Mutating a minibinder against an acyl-CoA thioesterase

A tyrosine at the end of a beta strand marks this site on the target, an acyl-CoA thioesterase from Pseudomonadota, with a helix and a charged loop nearby. All structures and binding outcomes here are computed predictions, not measurements.

Target sequence: MSSQPLTTYVGVAHPWMCDTMGHMNVRHYAAMFDDASFQLLGHIAGLAAEGEKAWGWADVRSETEYKHETKAGTLITIRSRVVKLGRSSVAFEQVMSGTLDDVVHAVNRTVTVRFDLSARTAMALEPAARARAETLLQA

Starting binder, 68 residues: SPPNNVVVYKEADLKTGDIIYTVKYKDQEATTTQIDDIQLIDAQDDDEEPDDAKGASVRKGDVWILLN

This is the structural model for those sequences.
């Protein structure tokens, strides 16, 4: 059982992601958090085992707090954890930090629901997904 | 310690499918439909609020947010 957040992204703030002052644009923070969320939710859903089902996730709410500028060349790590589980919902937190100095650059908090894409409605977390999400619960 | 961080909320307009970003800093708030309107600017390079900002702007410590 993991007692730590899952590492869901490792990358570099490339110069082309940055403005003329050398700071990464909000768009790229968002893209990196999105990539991280795919890894987290894929882990929970078991993408390889469930890739043919018409099930997905629907974000109910997402918020991002920007705490520190990210300069070109910075090595970045995102770690994700589950904060709360409901019948259909997963609330998760993703922390973007400088890999070398552990300075927190941004924090994303998202609530998503398990979603039946064909019925276009929320559905309960299937037992296997709930079990996997519980191994990441840190509250 | 007082909150100095910029918070961005992302919401979808269910009728149009448009994405609305709400940017909050301290008691200030601005909205935009384009993520590229949100820029974190080092306030040390601008002594005051940027003169050429379009739309709403929000300052966070050493960082300004310009809505283009």
């Amino acid at each position: 059982m993991s007692s730590q957040p899952l590492t869901t992204y490792v990358g570099v703030a490339h110069p082309w992601m940055c403005d003329t002052m050398g700071h990464m644009n909000v768009r790229h923070y968002a893209a990196m958090f999105d990539d991280a969320s795919f890894q987290l939710l894929g882990h929970i859903a078991g993408l390889a085992a469930e890739g043919e089902k018409a099930w997905g996730w629907a974000d109910v709410r997402s918020e991002t707090e920007y705490k520190h500028e990210t300069k070109a060349g910075t090595l970045i790590t995102i770690r994700s954890r589950v904060v709360k589980l409901g019948r259909s919902s997963v609330a998760f937190e993703q922390v973007m930090s400088g890999t070398l100095d552990d300075v927190v650059h941004a924090v994303n908090r998202t609530v998503t629901v398990r979603f039946d894409l064909s019925a276009r409605t929320a559905m309960a977390l299937e037992p296997a997904a709930r079990a996997r999400a519980e191994t990441l619960l840190q509250a | 310690s007082p909150p100095n961080n910029v918070v961005v909320y992302k919401e979808a307009d269910l009728k149009t499918g448009d994405i609305i970003y709400t940017v909050k800093y301290k008691d200030q708030e601005a909205t935009t439909t384009q993520i590229d309107d949100i820029q974190l600017i080092d306030a040390q390079d601008d002594d005051e609020e940027p003169d050429d900002a379009k739309g709403a702007s929000v300052r966070k410590g050493d960082v300004w947010i310009l809505l283009n």

That tyrosine is target Y66. The binder's first strand pairs with its strand, making backbone hydrogen bonds from binder V6, V8 and K10 to target Y66, T64 and S62. Binder I35, D36, I38 and L40 meet the helix at target V26 and R27. Each design mutates the incumbent, the best binder so far.

Design 1. The mutation is A to I at position 53, a loop residue with no stable target contact. The predicted outcome is a large gain in binding, making this the incumbent. The binder shifts, and I53 lies against target Y66, K67, H68 and E69. New backbone hydrogen bonds join binder I53 to target K67 and binder D51 to target E69. The larger hydrophobic side chain probably anchors the loop.

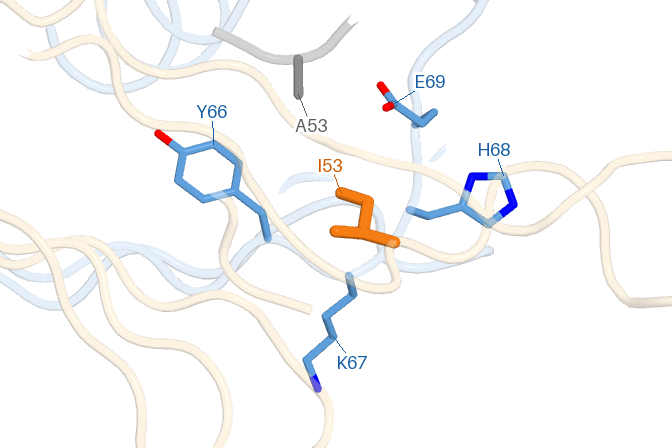
A to I at position 53 by target Y66, K67, H68 and E69, with the old side chain gray and overlaid on the new pose, the new one orange and target residues blue. The close-ups each come from a single predicted structure, whose polar contacts are dashed; some don't hold up in repeat predictions, and the text doesn't count them.

Design 2. P to D at loop position 2 accompanies A to T at first-strand position 12; neither old residue steadily touches the target. With both introduced, binding is expected to improve, and both are kept. Binder D2 makes a backbone hydrogen bond to target E65, and T12 pairs with the backbone of target V60. Longer strand pairing may help, though neither mutation is tested alone.

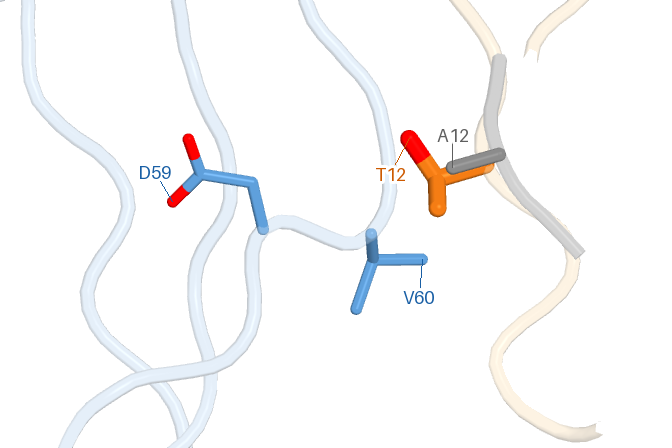
A to T at position 12, with target D59 and V60.

Design 3. D to E at position 51 and I to Q at position 53 alter the loop touching target Y66, H68 and E69. Against the incumbent, the variant ranks lower for predicted binding. Neither new residue holds a contact, plausibly because polar glutamine cannot reproduce isoleucine's fit.

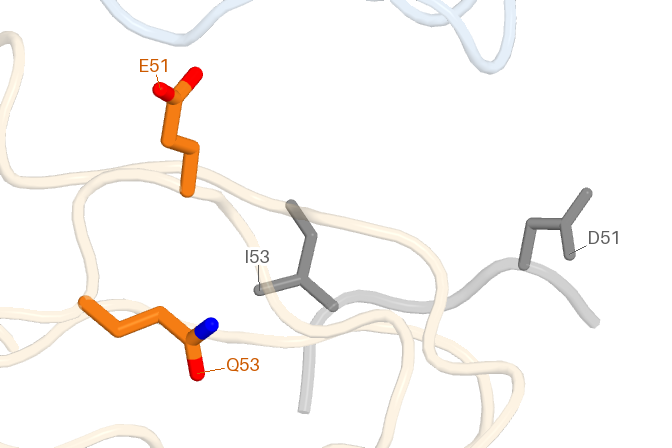
D to E at position 51 and I to Q at position 53, with the old binder overlaid on the new pose.

Design 4. The first strand takes V to F at position 8, which touches target Y66, and E to L at position 11, which grazes target V60 and R61. As for binding, it is modelled as far looser. F8 adds contacts with target V26 and T64, and L11 rests on target R61. Contacts alone do not explain the loss; the ring may crowd the interface.

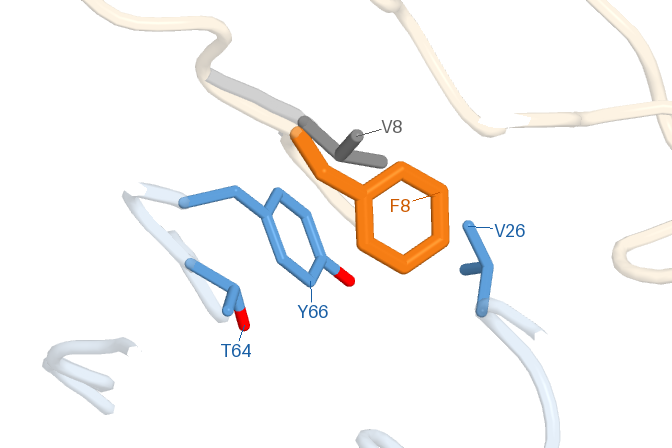
V to F at position 8, with target V26, T64 and Y66.

Design 5. D to W at position 36 replaces a loop residue salt-bridged to target R27, and D to L at position 51 replaces one lying against target E69. The pair is a predicted loss for binding. W36 touches target R27 without pairing charges, while L51 keeps its backbone bond. Losing the salt bridge is the likelier cause.

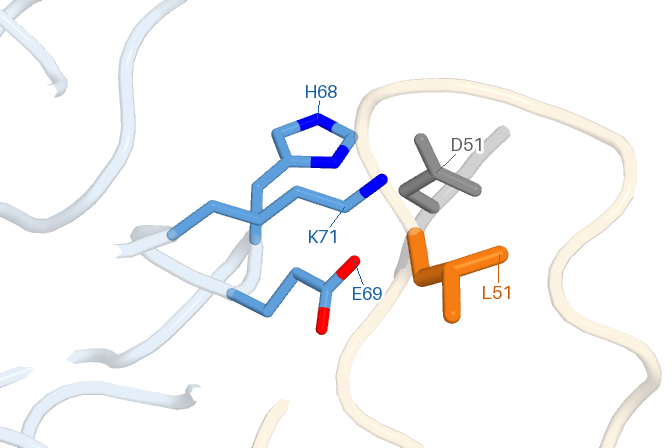
D to L at position 51, with target H68, E69 and K71.

Design 6. V to I at position 6 and I to L at position 53 change two residues that touch target Y66. The model says they weaken the interface. I6 keeps only its backbone bond, and L53 has no lasting contact. Shape may therefore matter as well as hydrophobicity, although the two effects cannot be separated.

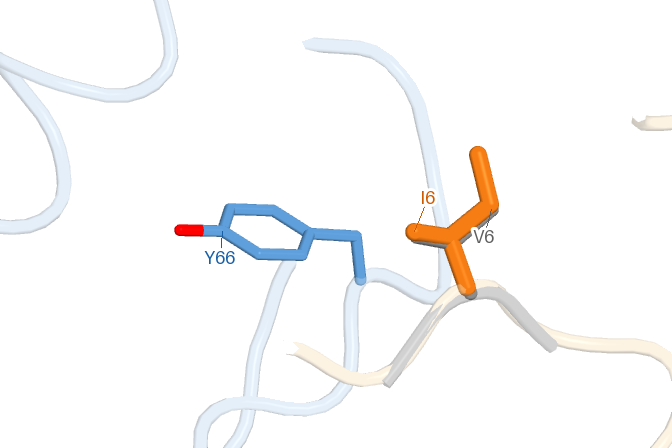
V to I at position 6, with target Y66.

Design 7. V to F at position 8, against target Y66, now joins D to L at position 51, against target E69. The computed outcome is a large loss of binding. Both backbone bonds survive, and F8 again reaches target V26 and T64. Two large losses sharing phenylalanine cast suspicion on its rigid bulk, without isolating it.

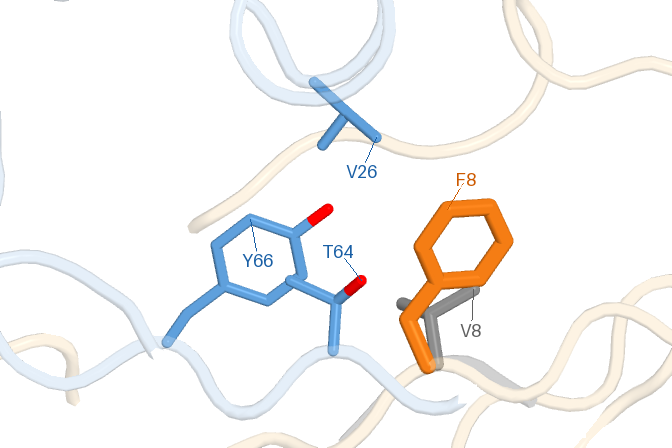
V to F at position 8, beside target V26, T64 and Y66.

Design 8. I to K at position 53 alone replaces the side chain resting on target Y66, H68 and E69. If it is introduced, binding is predicted to weaken. K53 finds no stable partner, and binder D51 loses its backbone bond to target E69. This supports the idea that isoleucine holds the surrounding loop in place.

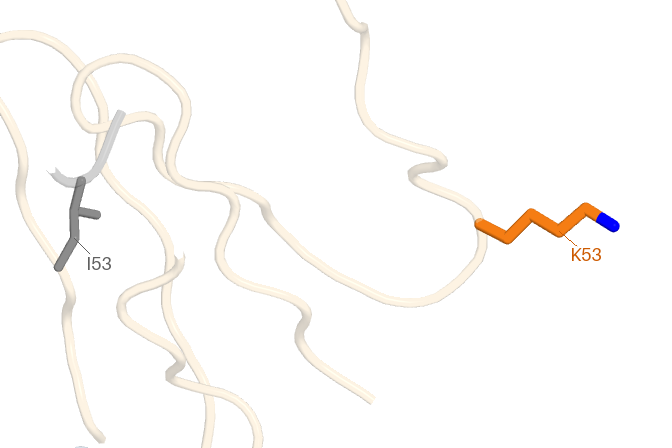
I to K at position 53, with the old binder overlaid on the new pose.

Design 9. K to T at position 10, backbone-paired with target S62, comes with I to W at position 35, a loop residue against target V26 and R27. Compared with the incumbent, predicted binding ranks lower. T10 adds packing against target S62, and W35 extends to target A30, while binder D42 loses its packing against target H23. These contacts offer no clear explanation.

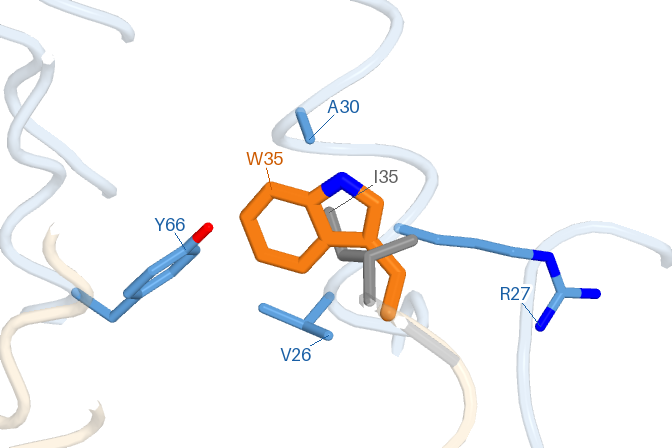
I to W at position 35, with target V26, R27, A30 and Y66.

Design 10. Y to E at position 9 changes a residue lying on target E63, and K to R at position 24 changes a second-strand residue outside the interface. This variant is expected to bind much like the incumbent, which stays. E9 forms a salt bridge with target R61, and R24 remains unengaged. The new bridge may simply offset the lost tyrosine contact.

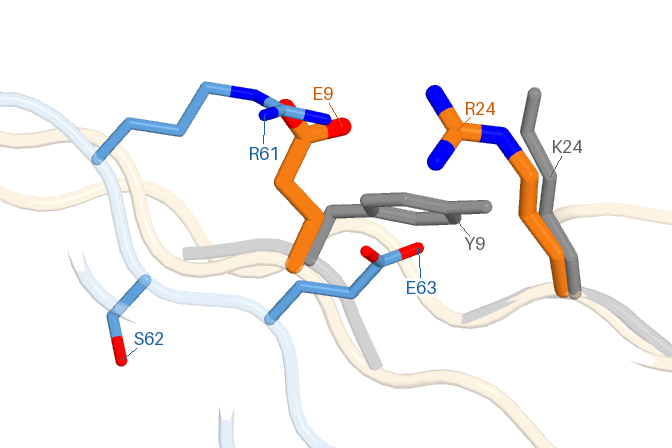
Y to E at position 9 and K to R at position 24, with target R61, S62 and E63.

Design 11. I to K at position 38 replaces a fourth-strand residue touching target V26. The mutation is a large predicted loss for binding. The binder can no longer be placed reliably, so its new contacts are unknown. A charged group probably suits the nonpolar valine surface poorly, since it would shed water without gaining a partner.

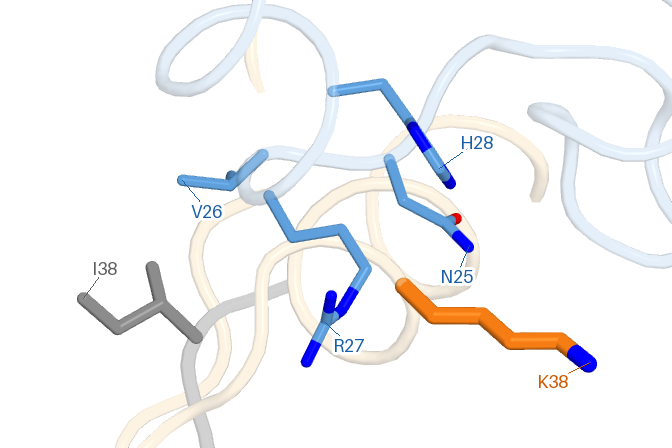
I to K at position 38, overlaid on the earlier pose, with target N25, V26, R27 and H28.

Design 12. V to L at position 8 and Y to N at position 9 alter neighbours touching target Y66 and E63, respectively. The model leaves interface strength about unchanged, and neither is kept. L8 preserves valine's contacts, while N9 only brushes target S62 and E63. Position 8 seems to accept a somewhat larger aliphatic residue.

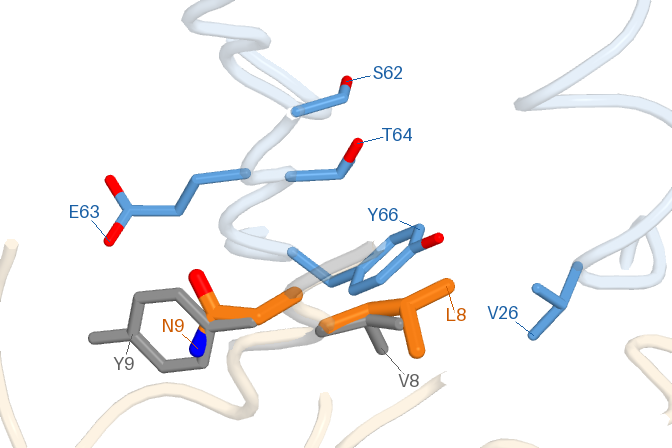
V to L at position 8 and Y to N at position 9, with target V26, S62, E63, T64 and Y66.

Design 13. D to G at position 51, beside target E69, accompanies D to V at position 52, which skims target K67. The predicted outcome is a gain in binding, giving a new incumbent. G51 retains the backbone bond, V52 makes only glancing contact, and binder I53 regains its backbone bond to target K67. Less repulsion from target E69 or a more adaptable loop may help. Leucine also removes the charge at position 51, but its companion mutations may mask any benefit.

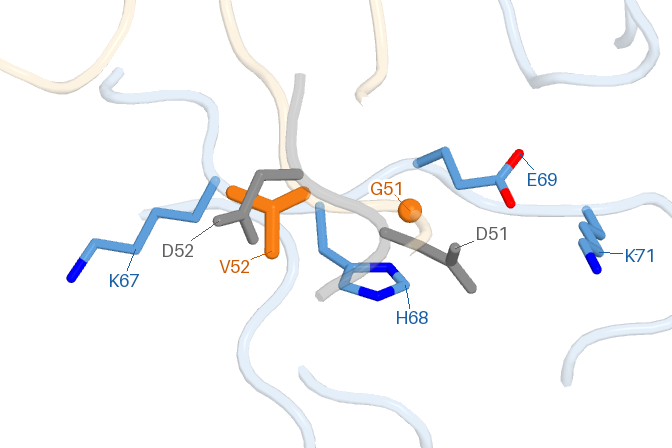
D to G at position 51 and D to V at position 52, with target K67, H68, E69 and K71.

Design 14. V to W at position 6 and V to A at position 8 change residues backbone-paired with target Y66 and T64. With both introduced, binding is expected to weaken greatly. The backbone bonds persist and W6 touches target Y66, but A8 no longer reaches it. A gap at position 8, excess bulk at position 6, or both could be responsible.

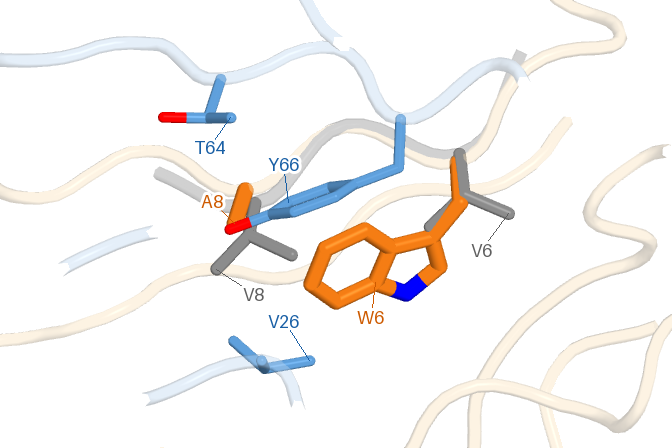
V to A at position 8 and V to W at position 6, with target V26, T64 and Y66.

Design 15. Y to I at position 9, against target E63, joins D to A at position 42, a fourth-strand residue beside target E69. Set against the incumbent, the variant ranks higher for predicted binding and replaces it. I9 spans target R61 and E63, A42 touches target E69 without a like charge, and binder L14 reaches target A58. Relieved repulsion and isoleucine's preference for strands are both plausible contributors.

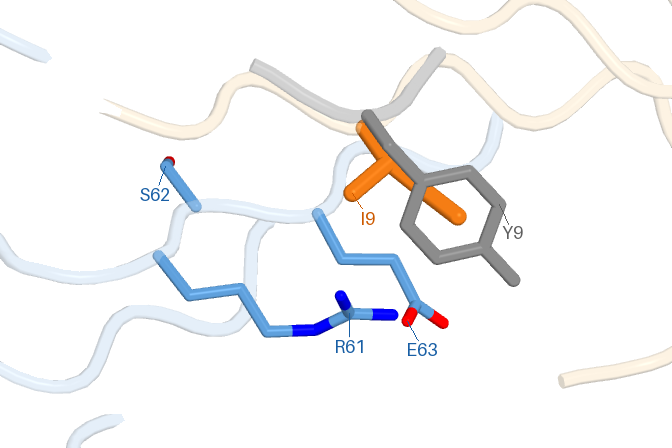
Y to I at position 9, with target R61, S62 and E63.

Design 16. N to T at position 5 changes a loop residue that touches and hydrogen-bonds to target E65. As for binding, it is modelled as about equal, so the incumbent stays. T5 keeps the packing but not the bond, and binder S1 and D2 also lose hydrogen bonds. These bonds near the chain end probably contribute little.

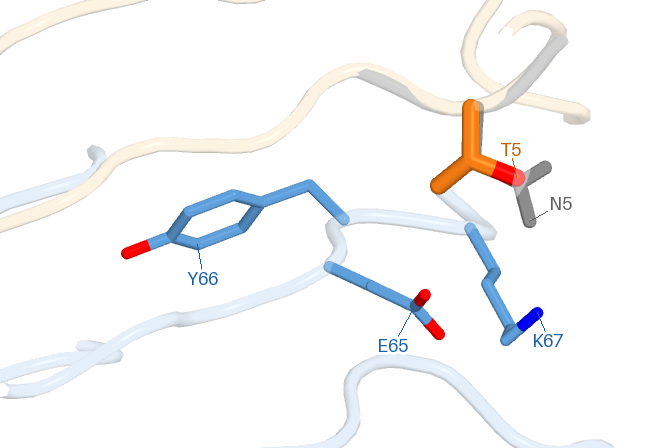
N to T at position 5, with target E65, Y66 and K67.

Design 17. V to M at position 8, against target Y66, comes with V to L at position 52, which grazes target K67 and H68. The pair is predicted to be binding-neutral and is not kept. M8 trades target Y66 for V26, while L52 stays peripheral. Flexible methionine may adapt where phenylalanine cannot.

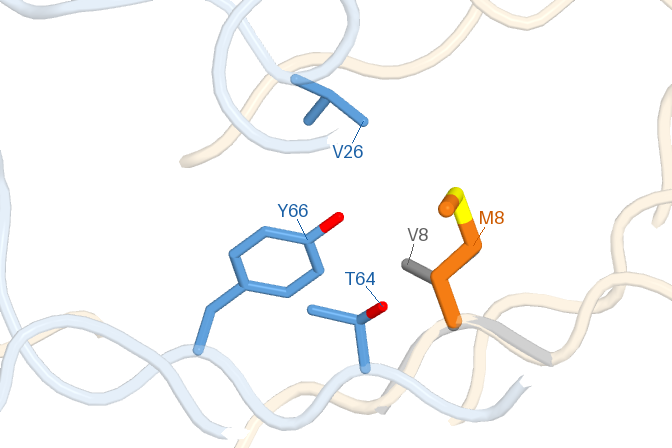
V to M at position 8, with target V26, T64 and Y66.

Design 18. N to T at position 5, beside target E65, returns with E to D at position 11, now salt-bridged to target R61. The model says the interface holds about as well, and the incumbent remains. T5 hydrogen-bonds to the backbone of target Y66, and D11 keeps the bridge, suggesting either acid can serve.

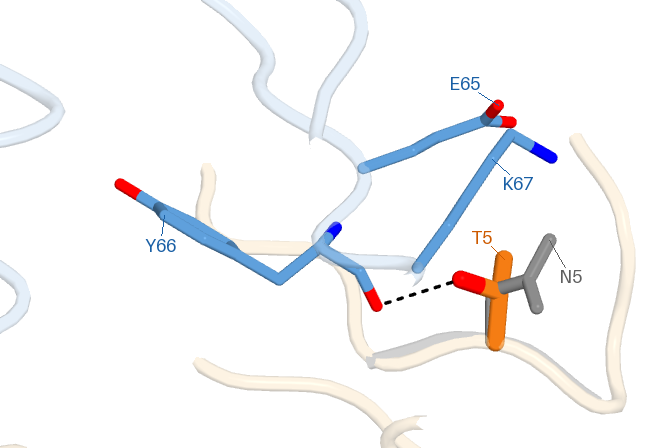
N to T at position 5, beside target E65, Y66 and K67.

Design 19. S to V at position 1 replaces a hydrogen-bond partner of target E63, and D to Y at position 36 replaces the salt-bridge partner of target R27. The computed outcome is a loss of binding. V1 rests on target E65 and Y36 on target R27, with both polar interactions gone. As in design 5, the missing salt bridge is a likely but unisolated cause.

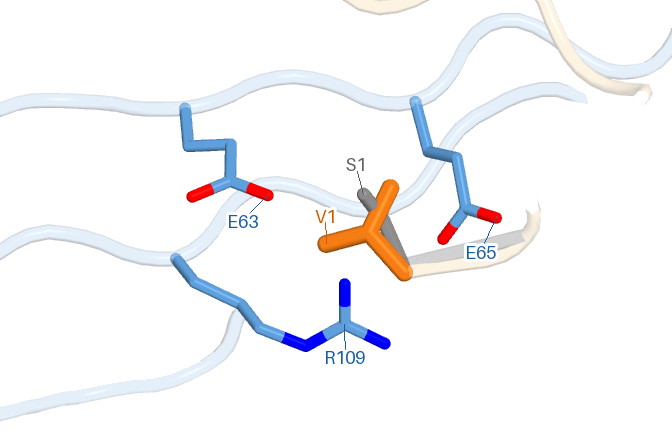
S to V at position 1, with target E63, E65 and R109.

The best overall is design 15, with a confidently modelled interface and far better predicted binding than the start. It carries the mutations of designs 1, 2, 13 and 15: D2, I9, T12, A42, G51, V52 and I53.

Final sequence: SDPNNVVVIKETDLKTGDIIYTVKYKDQEATTTQIDDIQLIAAQDDDEEPGVIKGASVRKGDVWILLN

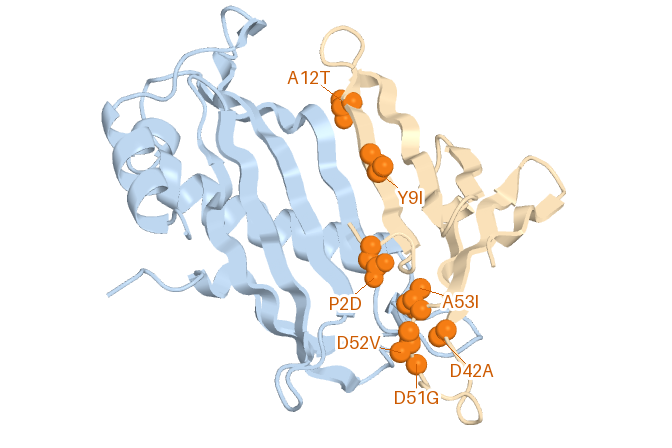
The whole final complex, with the target pale blue, the binder pale orange and side chains that differ from the start as orange spheres.

The predictions favor a binder that pairs its first strand with target V60 through Y66 and flanks that pairing with well-fitted hydrophobic side chains. The clearest cases are isoleucine at position 53, against target Y66 and the following loop, and isoleucine at position 38, against target V26. Lysine at either position lowers predicted binding.

The remaining preferences come from paired mutations and are less certain. The predictions favor a medium nonpolar residue at binder position 8 (valine, leucine or methionine), an acid at 36 facing target R27, and small uncharged residues at 42 and 51 near target E69. Positions 5 and 9 appear tolerant. They argue against phenylalanine or alanine at 8, residues larger than valine at 6, aromatics at 35 or 36, and leucine or glutamine at 53. At this site, matching shape and charge appears to matter more than adding contacts.